How does a small helical protein grip a surface where greasy patches are interleaved with charges? This site, on a chorismate mutase domain-containing protein from Haloarculaceae, offers aromatic and aliphatic side chains to pack against, but a binder must also accommodate the acids and arginines among them.

The target sequence: MERNHTKGVDVPPQTDDPTETDLEQVRASIADIDRQITELLETRTKLAKRAGELKLQSDDHDFVDEAQSDRVVERAREYAVDRDVDENVVSAAFRLFVHMGMTAEWRDRTARETTGDAPDRL

The starting design, a 74-residue minibinder: MSDKEQLIKYFNKQFDENIEKAKKYKKAAKKGDKRAAFNLEIVKVFGYATANIFDRIFPDVKSPSKDELLKLLQ

Computed backbone of the complex, before any changes:
Amino acid sequence: MERNHTKGVDVPPQTDDPTETDLEQVRASIADIDRQITELLETRTKLAKRAGELKLQSDDHDFVDEAQSDRVVERAREYAVDRDVDENVVSAAFRLFVHMGMTAEWRDRTARETTGDAPDRL
Amino acid sequence: MSDKEQLIKYFNKQFDENIEKAKKYKKAAKKGDKRAAFNLEIVKVFGYATANIFDRIFPDVKSPSKDELLKLLQ
């Protein structure tokens, strides 16, 4: 359904509701965006786990780096400033993404401890 | 401090900060502040989600801060 055209455009007789079809298409586009967001969250989580492994290798870092996590959230808030999105919602969402990454790191470390009977490779 | 203790401390701090936000926004919302009422809904979603995460990774760890937050958000 094109909203840019005059309403007088002749359309074959049909029982379909053009507004409902347009709504279905918008919802499909949103669902595709949500799929892409989920794929990015998986990638972000993998990178968070990789960062955690690098922290172990250096032995220079605490497991929790609160200042870094705060920088992540503040940066996300800054991304929202000039966009038509709510800064507080974006900030809360990214804090939850930080929690997701920390959970993944924690589970990796506890899984390593559980299998610690086997020699670890260096 | 162990990795577990660091993570518990981090989450307890998140719960405490969320408690303070909830108190502030509840008070302002009672006075008709519509932005505060909106922000309170953000605090509720965040607080429940964060508490759920904590419970999943630390099912046997008690957190008075978490319990206080959940009571406040009801």

All structures and binding outcomes here were computed, not measured. Each mutant was built from, and compared with, the best design up to that point, called the template.

## Mutant 1: positions 6 and 7

By the model's reckoning, Gln6Met/Leu7Asp was a far weaker binder than the template. In the binder's first helix, Gln6 had hydrogen-bonded to the backbone of target Phe63 and Val64, while Leu7 nestled against target Phe63, Val64, Met102 and Trp106. The mutant could not be placed reliably. Methionine lacks glutamine's polar tip, and aspartate puts a charge in a greasy patch, so either could have hurt.

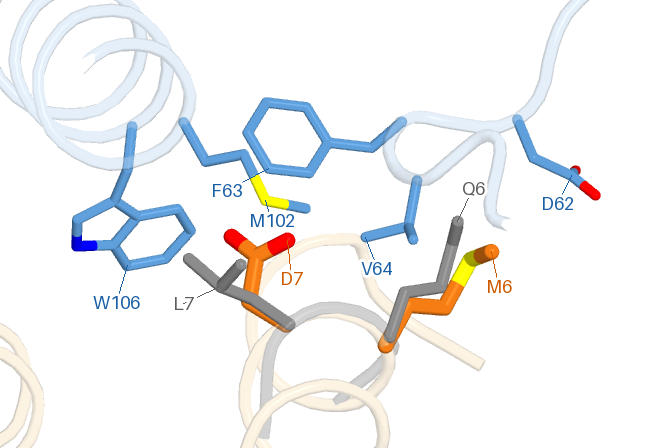
Leu7Asp and Gln6Met laid onto the template's pose near target Phe63, Val64, Met102 and Trp106, with old side chains gray, new ones orange and target residues blue. These views use one predicted model apiece and draw its polar contacts as dashes; the discussion ignores those that don't recur across predictions.

## Mutant 2: positions 3, 13 and 39

Asp3Pro/Lys13Leu/Asn39Arg lost to the template on predicted binding. The binder gave up Asp3's salt bridge to target Arg109, Lys13's to target Glu66, and Asn39's hydrogen bond to target Asn88. Its unchanged Arg35 also let go of target Asp86. These polar losses probably added up.

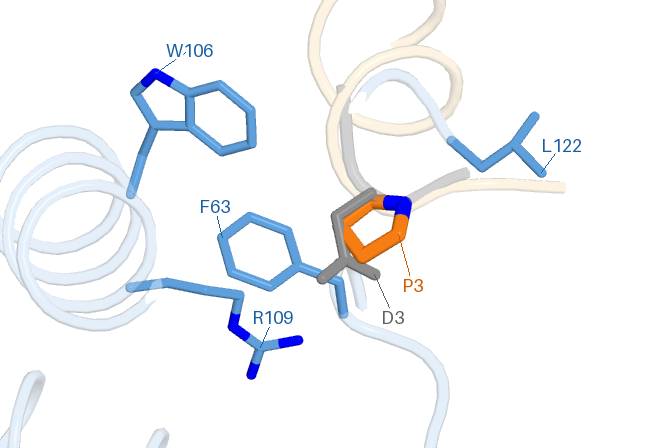
Asp3Pro with target Phe63, Trp106 and Arg109.

## Mutant 3: positions 4 and 6

With Lys4Arg/Gln6Asp in place, the binder appeared to underperform the template in the model. Arg4 still lay against target Trp106, and Asp6 kept the backbone hydrogen bonds. However, Asp6 brought a negative charge close to target Asp62, a plausible source of repulsion.

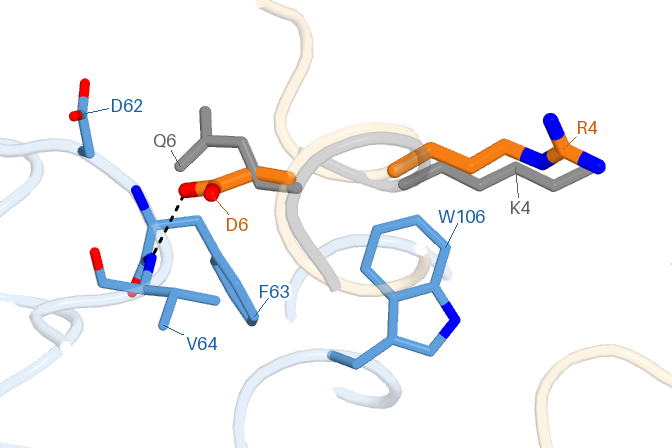
Gln6Asp and Lys4Arg with target Asp62, Phe63, Val64 and Trp106.

## Mutant 4: positions 7, 11 and 42

The Leu7Phe/Phe11Tyr/Ile42Leu mutant was predicted to bind more weakly than the template. It altered the binder's packing on the target's Phe63 patch, His99 and Asn88/Val89, respectively. No dependable pose emerged, so the contacts could not identify a cause.

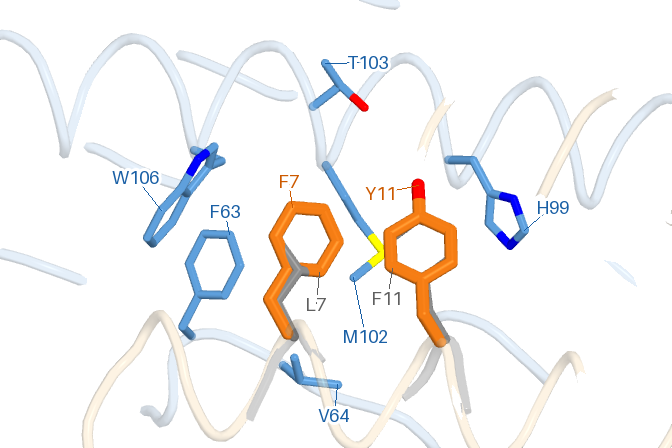
Leu7Phe and Phe11Tyr with target Phe63, His99, Met102 and Trp106.

## Mutant 5: positions 3, 4 and 39

Given Asp3Asn/Lys4Leu/Asn39Asp, computed binding dropped. Leu4 kept the contact with target Trp106, and Asp39 kept the hydrogen bond to target Asn88. Neutral Asn3 added packing on target Trp106 but could not form the salt bridge to target Arg109, which may have been the cost.

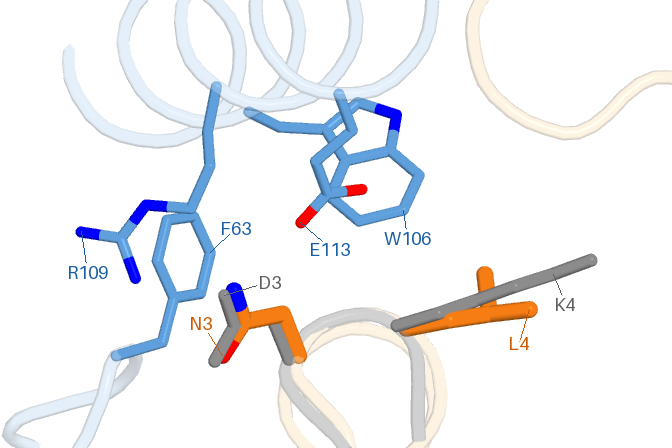
Asp3Asn and Lys4Leu with target Phe63, Trp106 and Arg109.

## Mutant 6: positions 4 and 7

The model rated Lys4Trp/Leu7Phe a weaker binder than the template. Both original side chains had touched target Trp106, and both replacements were bulkier. Two new aromatics may have crowded that spot, though the mutant's placement was too uncertain to tell.

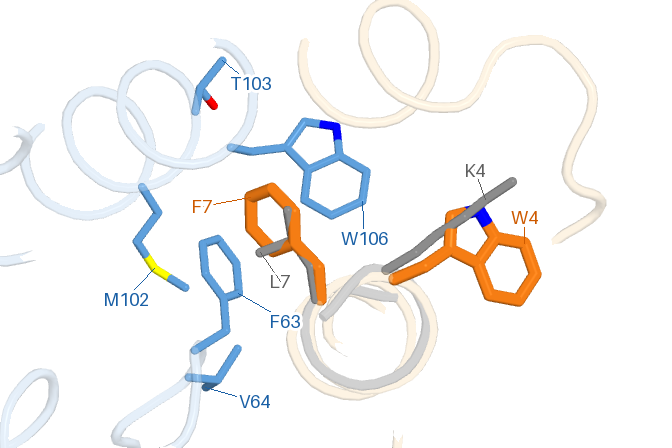
Leu7Phe and Lys4Trp with target Phe63, Met102 and Trp106.

## Mutant 7: positions 10 and 14

Between Tyr10Leu/Gln14Asp and the template, the predicted advantage went to the template. Binder Tyr10 had packed against target Val64, His99 and Met102 and hydrogen-bonded to target Arg95 and His99, whereas Gln14 only grazed the last two. The mutant had no trustworthy pose, but leucine's lack of a ring and hydroxyl made it a reasonable suspect.

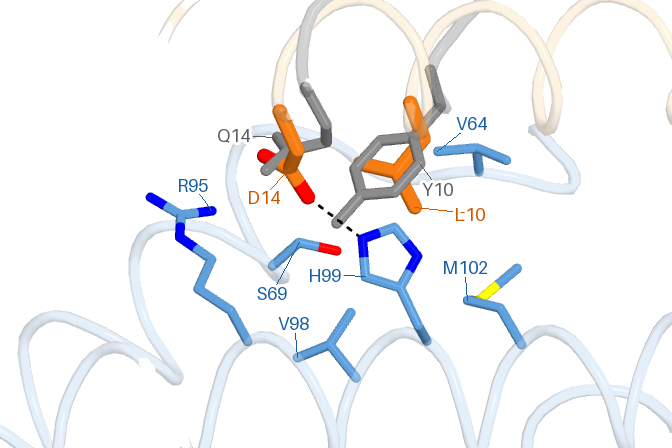
Tyr10Leu and Gln14Asp with target Val64, Arg95, His99 and Met102.

## Mutant 8: positions 3, 13 and 57

Carrying Asp3Asn/Lys13Thr/Ile57Ala, the binder was expected to fall short of the template. The salt bridges to target Arg109 and Glu66 disappeared, and Ala57, in the second helix, kept target Thr103 but no longer reached Trp106. Binder Leu7 and Phe11 gained packing on target Thr103, and Gln14 on target His99, apparently without making up the difference.

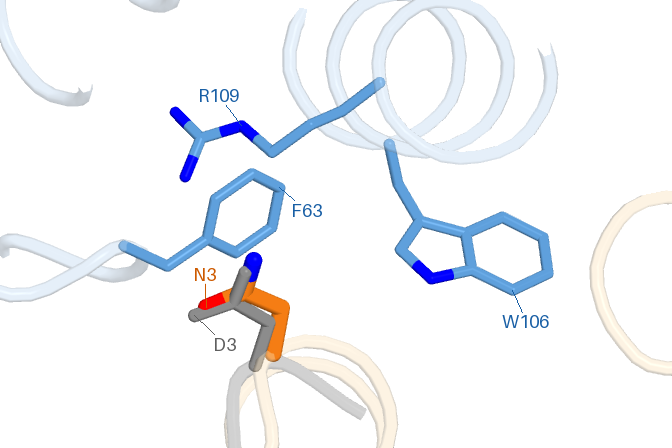
Asp3Asn with target Phe63, Trp106 and Arg109.

## Mutant 9: positions 35, 38 and 39

Arg35Lys/Phe38Lys/Asn39Asp and the template were predicted to bind about equally, and the template stayed. This stretch of the second helix lost its salt bridge to target Asp86, packing on target Val89 and hydrogen bond to target Asn88. That so little followed suggests this edge of the interface bore little load.

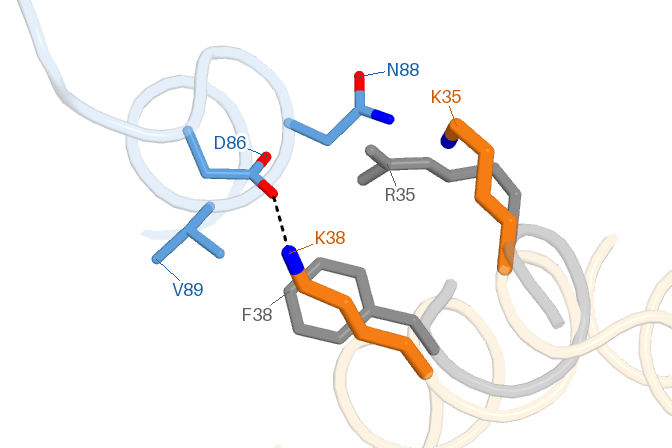
Phe38Lys and Arg35Lys with target Asp86, Asn88 and Val89.

## Mutant 10: positions 2 and 57

Given Ser2Thr/Ile57Asn, predicted binding rose, and this mutant became the template. Binder position 2 made no lasting contact either way. Asn57 still touched target Thr103 but traded isoleucine's packing on target Trp106 for a hydrogen bond to target Arg107, suggesting that a polar amide suited this spot. The extra packing seen in mutant 8 returned, this time with Asp3 and Lys13 intact, while binder Phe46 slipped off target His99.

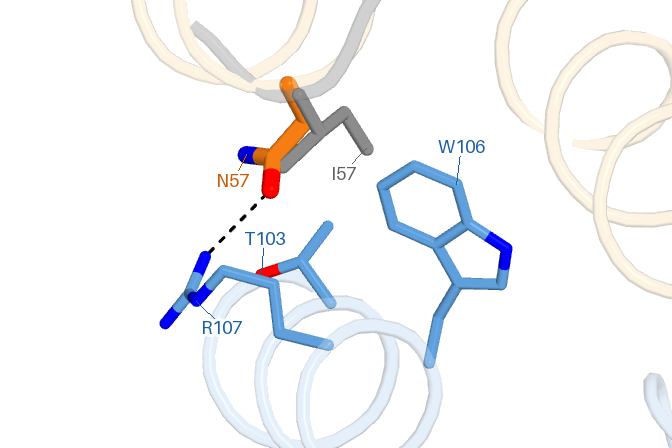
Ile57Asn with target Thr103, Trp106 and Arg107.

## Mutant 11: positions 45, 50 and 58

By the model's estimate, Val45Ile/Thr50Tyr/Phe58Leu was a much weaker binder than the template. Binder Val45 had no regular partner, Thr50 packed against and hydrogen-bonded to target His99, and the loop residue Phe58 rested on target Trp106. No convincing pose was found. Tyrosine may have been too large for threonine's place, although the lost ring at 58 could also have mattered.

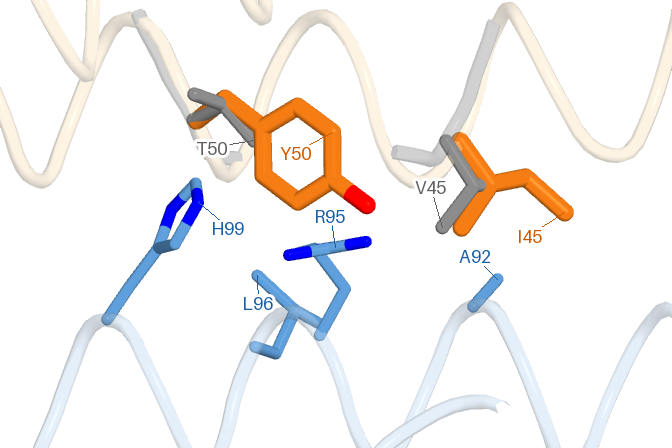
Thr50Tyr and Val45Ile with target Ala92, Arg95, Leu96 and His99.

## Mutant 12: positions 7, 42 and 46

Leu7Phe/Ile42Val/Phe46Glu beat the template on predicted binding and took its place. Phe7 touched the same target residues as leucine had: Phe63, Met102, Thr103 and Trp106. Val42 kept target Val89 but left Asn88. Glu46 released target Leu96 and stayed against Ala92 and Arg95, where a negative charge plausibly suited the arginine. Binder Gln14 also gained a hydrogen bond to target Arg95.

Leu7Phe had appeared in two weaker mutants, so its value may depend on its companions. None of these three replacements could be credited alone.

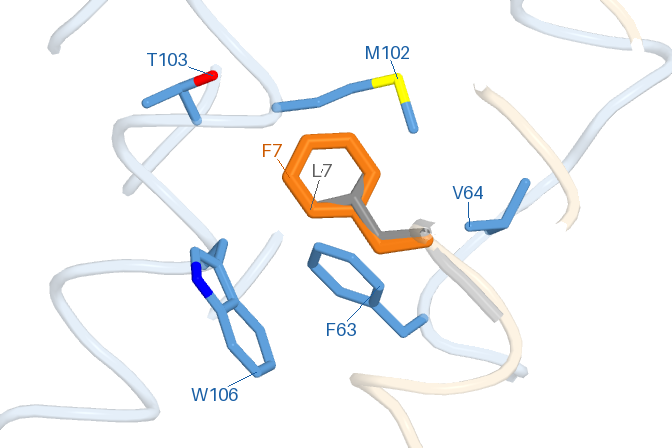
Leu7Phe with target Phe63, Met102, Thr103 and Trp106.

## Mutant 13: positions 11, 13 and 57

With Phe11Ile/Lys13Ala/Asn57Asp in place, the modelled binder fell far behind the template. Ile11 still touched target His99, but Ala13 forfeited the salt bridge to target Glu66. Asp57 kept a hydrogen bond to target Thr103 yet, despite its charge, lost the one to Arg107. Binder Tyr10 also came away from target His99, and Gln14 lost its bond to target Arg95, suggesting that the center of the interface had loosened.

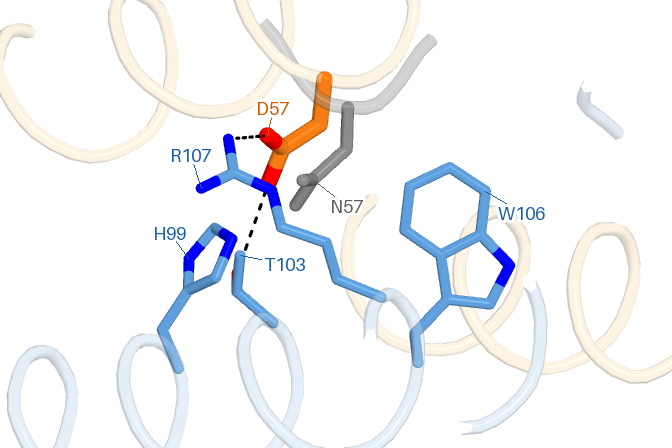
Asn57Asp with target Thr103, Trp106 and Arg107.

## Mutant 14: positions 6 and 56

Gln6Asp/Arg56Lys was predicted to bind far more weakly than the template. Unlike in mutant 3, Asp6 lost the backbone hydrogen bonds to target Phe63 and Val64. Position 56, formerly brushing target Arg107, now paired with target Asp86 across the site, implying that the binder had shifted. Binder Tyr10 and Asn57 lost their bonds to target Arg95 and Arg107, respectively. Repulsion between Asp6 and target Asp62 may have disfavored the original pose.

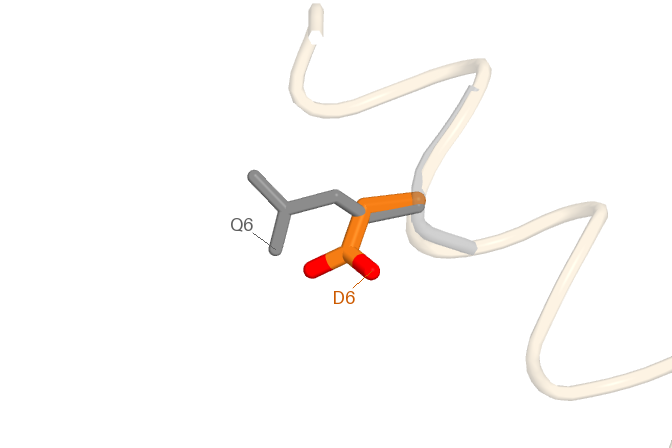
Gln6Asp with the old binder laid onto the new pose and no target residue close enough to draw.

## Mutant 15: positions 18 and 48

Given Asn18Leu/Tyr48Arg, computed binding improved, and the mutant was carried forward as the template. Neither binder position held a contact with the target before or after, though Gln14 regained packing on target His99. The contacts did not really explain the gain. An effect on the binder's own helices is possible, since leucine favors a helix more than asparagine does.

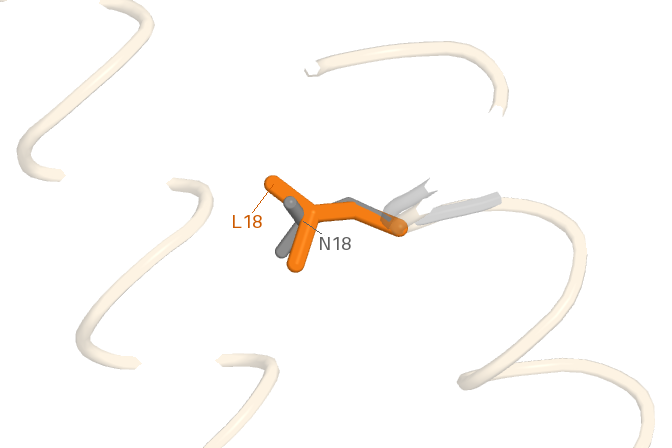
Asn18Leu, with no target residue near enough to be shown.

## Mutant 16: positions 7 and 10

The model judged Phe7Leu/Tyr10Ala a far weaker binder than the template. Leu7 kept all of phenylalanine's partners. Ala10, however, reached only target Val64, abandoning Met102 and the hydrogen bonds to Arg95 and His99. Binder Thr50 and Ile53 lost target His99 too, hinting that the tyrosine helped seat both helices.

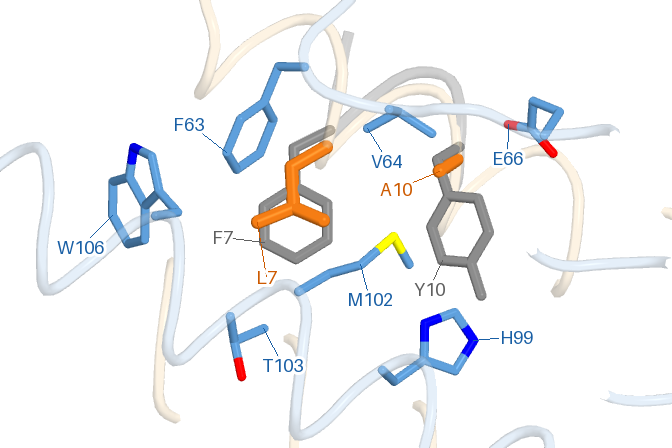
Phe7Leu and Tyr10Ala with target Phe63, Val64, His99, Met102 and Trp106.

## Mutant 17: positions 10, 56 and 58

Tyr10Ser/Arg56Lys/Phe58Ile lost to the template by a wide predicted margin. Ser10 touched target Val64 and Met102, but its short reach left target Arg95 and His99 without tyrosine's hydrogen bonds. Ile58 lost target Trp106, and Lys56 remained beside the like charge of target Arg107. A new salt bridge from binder Lys13 to target Asp70 evidently did not compensate.

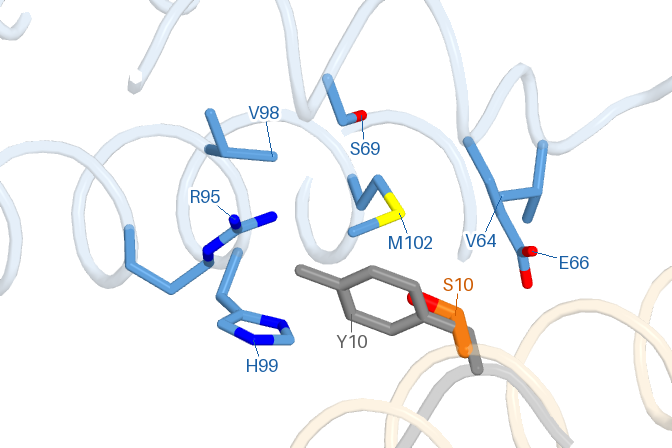
Tyr10Ser with target Val64, Arg95, His99 and Met102.

## Mutant 18: positions 55 and 65

With Asp55Asn/Ser65Lys, the binder appeared to roughly match the template in the model, and the template was kept. Neither position, in the binder's second and third helices, engaged the target. Binder Asp3 was no longer near the like charge of target Glu113, with no evident benefit.

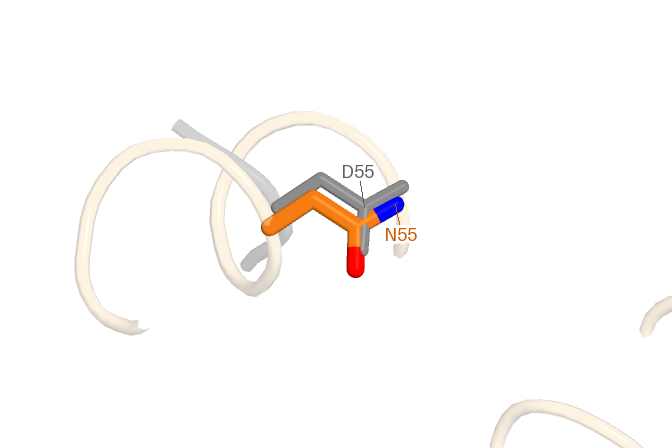
Asp55Asn, with no target residue within drawing range.

## Mutant 19: positions 39 and 53

Asn39Asp/Ile53Met was expected to bind about as well as the template, which stayed. Asp39 preserved the hydrogen bond to target Asn88, and Met53 packed on target His99 as isoleucine had. Binder Phe11 and Gln14 lost contact with target His99, and Gln14 its bond to target Arg95, suggesting that these contacts were secondary.

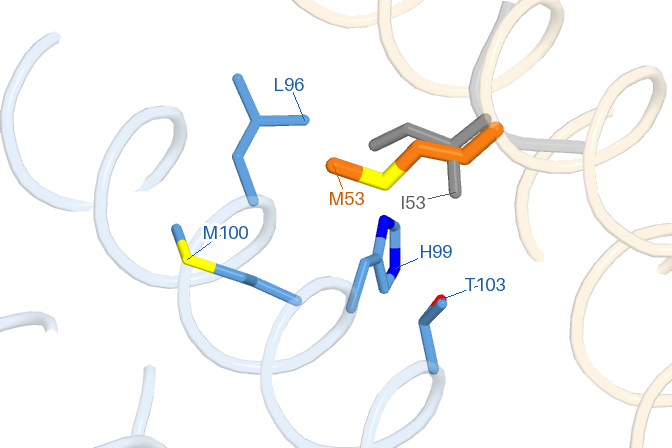
Ile53Met with target Leu96, His99, Met100 and Thr103.

## What this target wants

The best design was mutant 15, carrying Ser2Thr/Leu7Phe/Asn18Leu/Ile42Val/Phe46Glu/Tyr48Arg/Ile57Asn. It had a confidently modelled interface and was predicted to bind far better than the starting design.

Its sequence: MTDKEQFIKYFNKQFDELIEKAKKYKKAAKKGDKRAAFNLEVVKVEGRATANIFDRNFPDVKSPSKDELLKLLQ

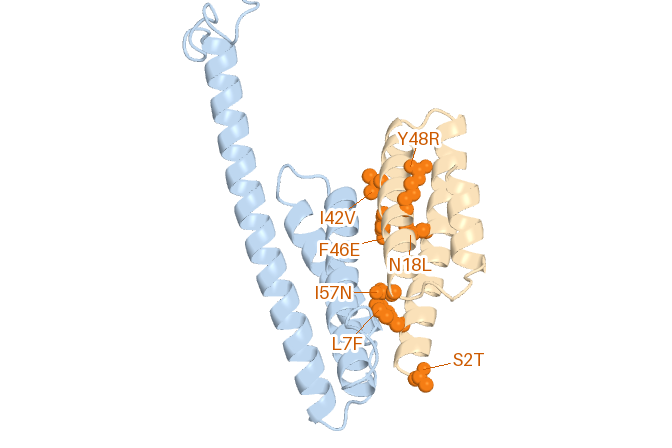
The whole final complex, with the target pale blue, the binder pale orange and side chains that differ from the start as orange spheres.

Because replacements always came in groups, each position's role is an inference. On the binder's first helix, the predictions favor a neutral hydrogen-bonding glutamine at 6 for the backbone of target Phe63 and Val64, and a hydrophobic residue at 7 for the patch around target Met102 and Trp106. They favor tyrosine at 10, whose ring and hydroxyl span target Val64, Met102, Arg95 and His99. Flanking these, Asp3 and Lys13 complement target Arg109 and Glu66.

Further along the binder, the predictions favor small, polar Thr50 at target His99, Asn57 near target Thr103 and Arg107, and aromatic Phe58 on target Trp106. Glu46 beside target Arg95 belonged to an improved combination, while positions 35, 38 and 39 looked forgiving.

The designs predicted to bind worse suggest what to avoid: aspartate at binder position 6 or 7, a smaller residue at 10, a bulky one at 50, and loss of the charges at 3 and 13.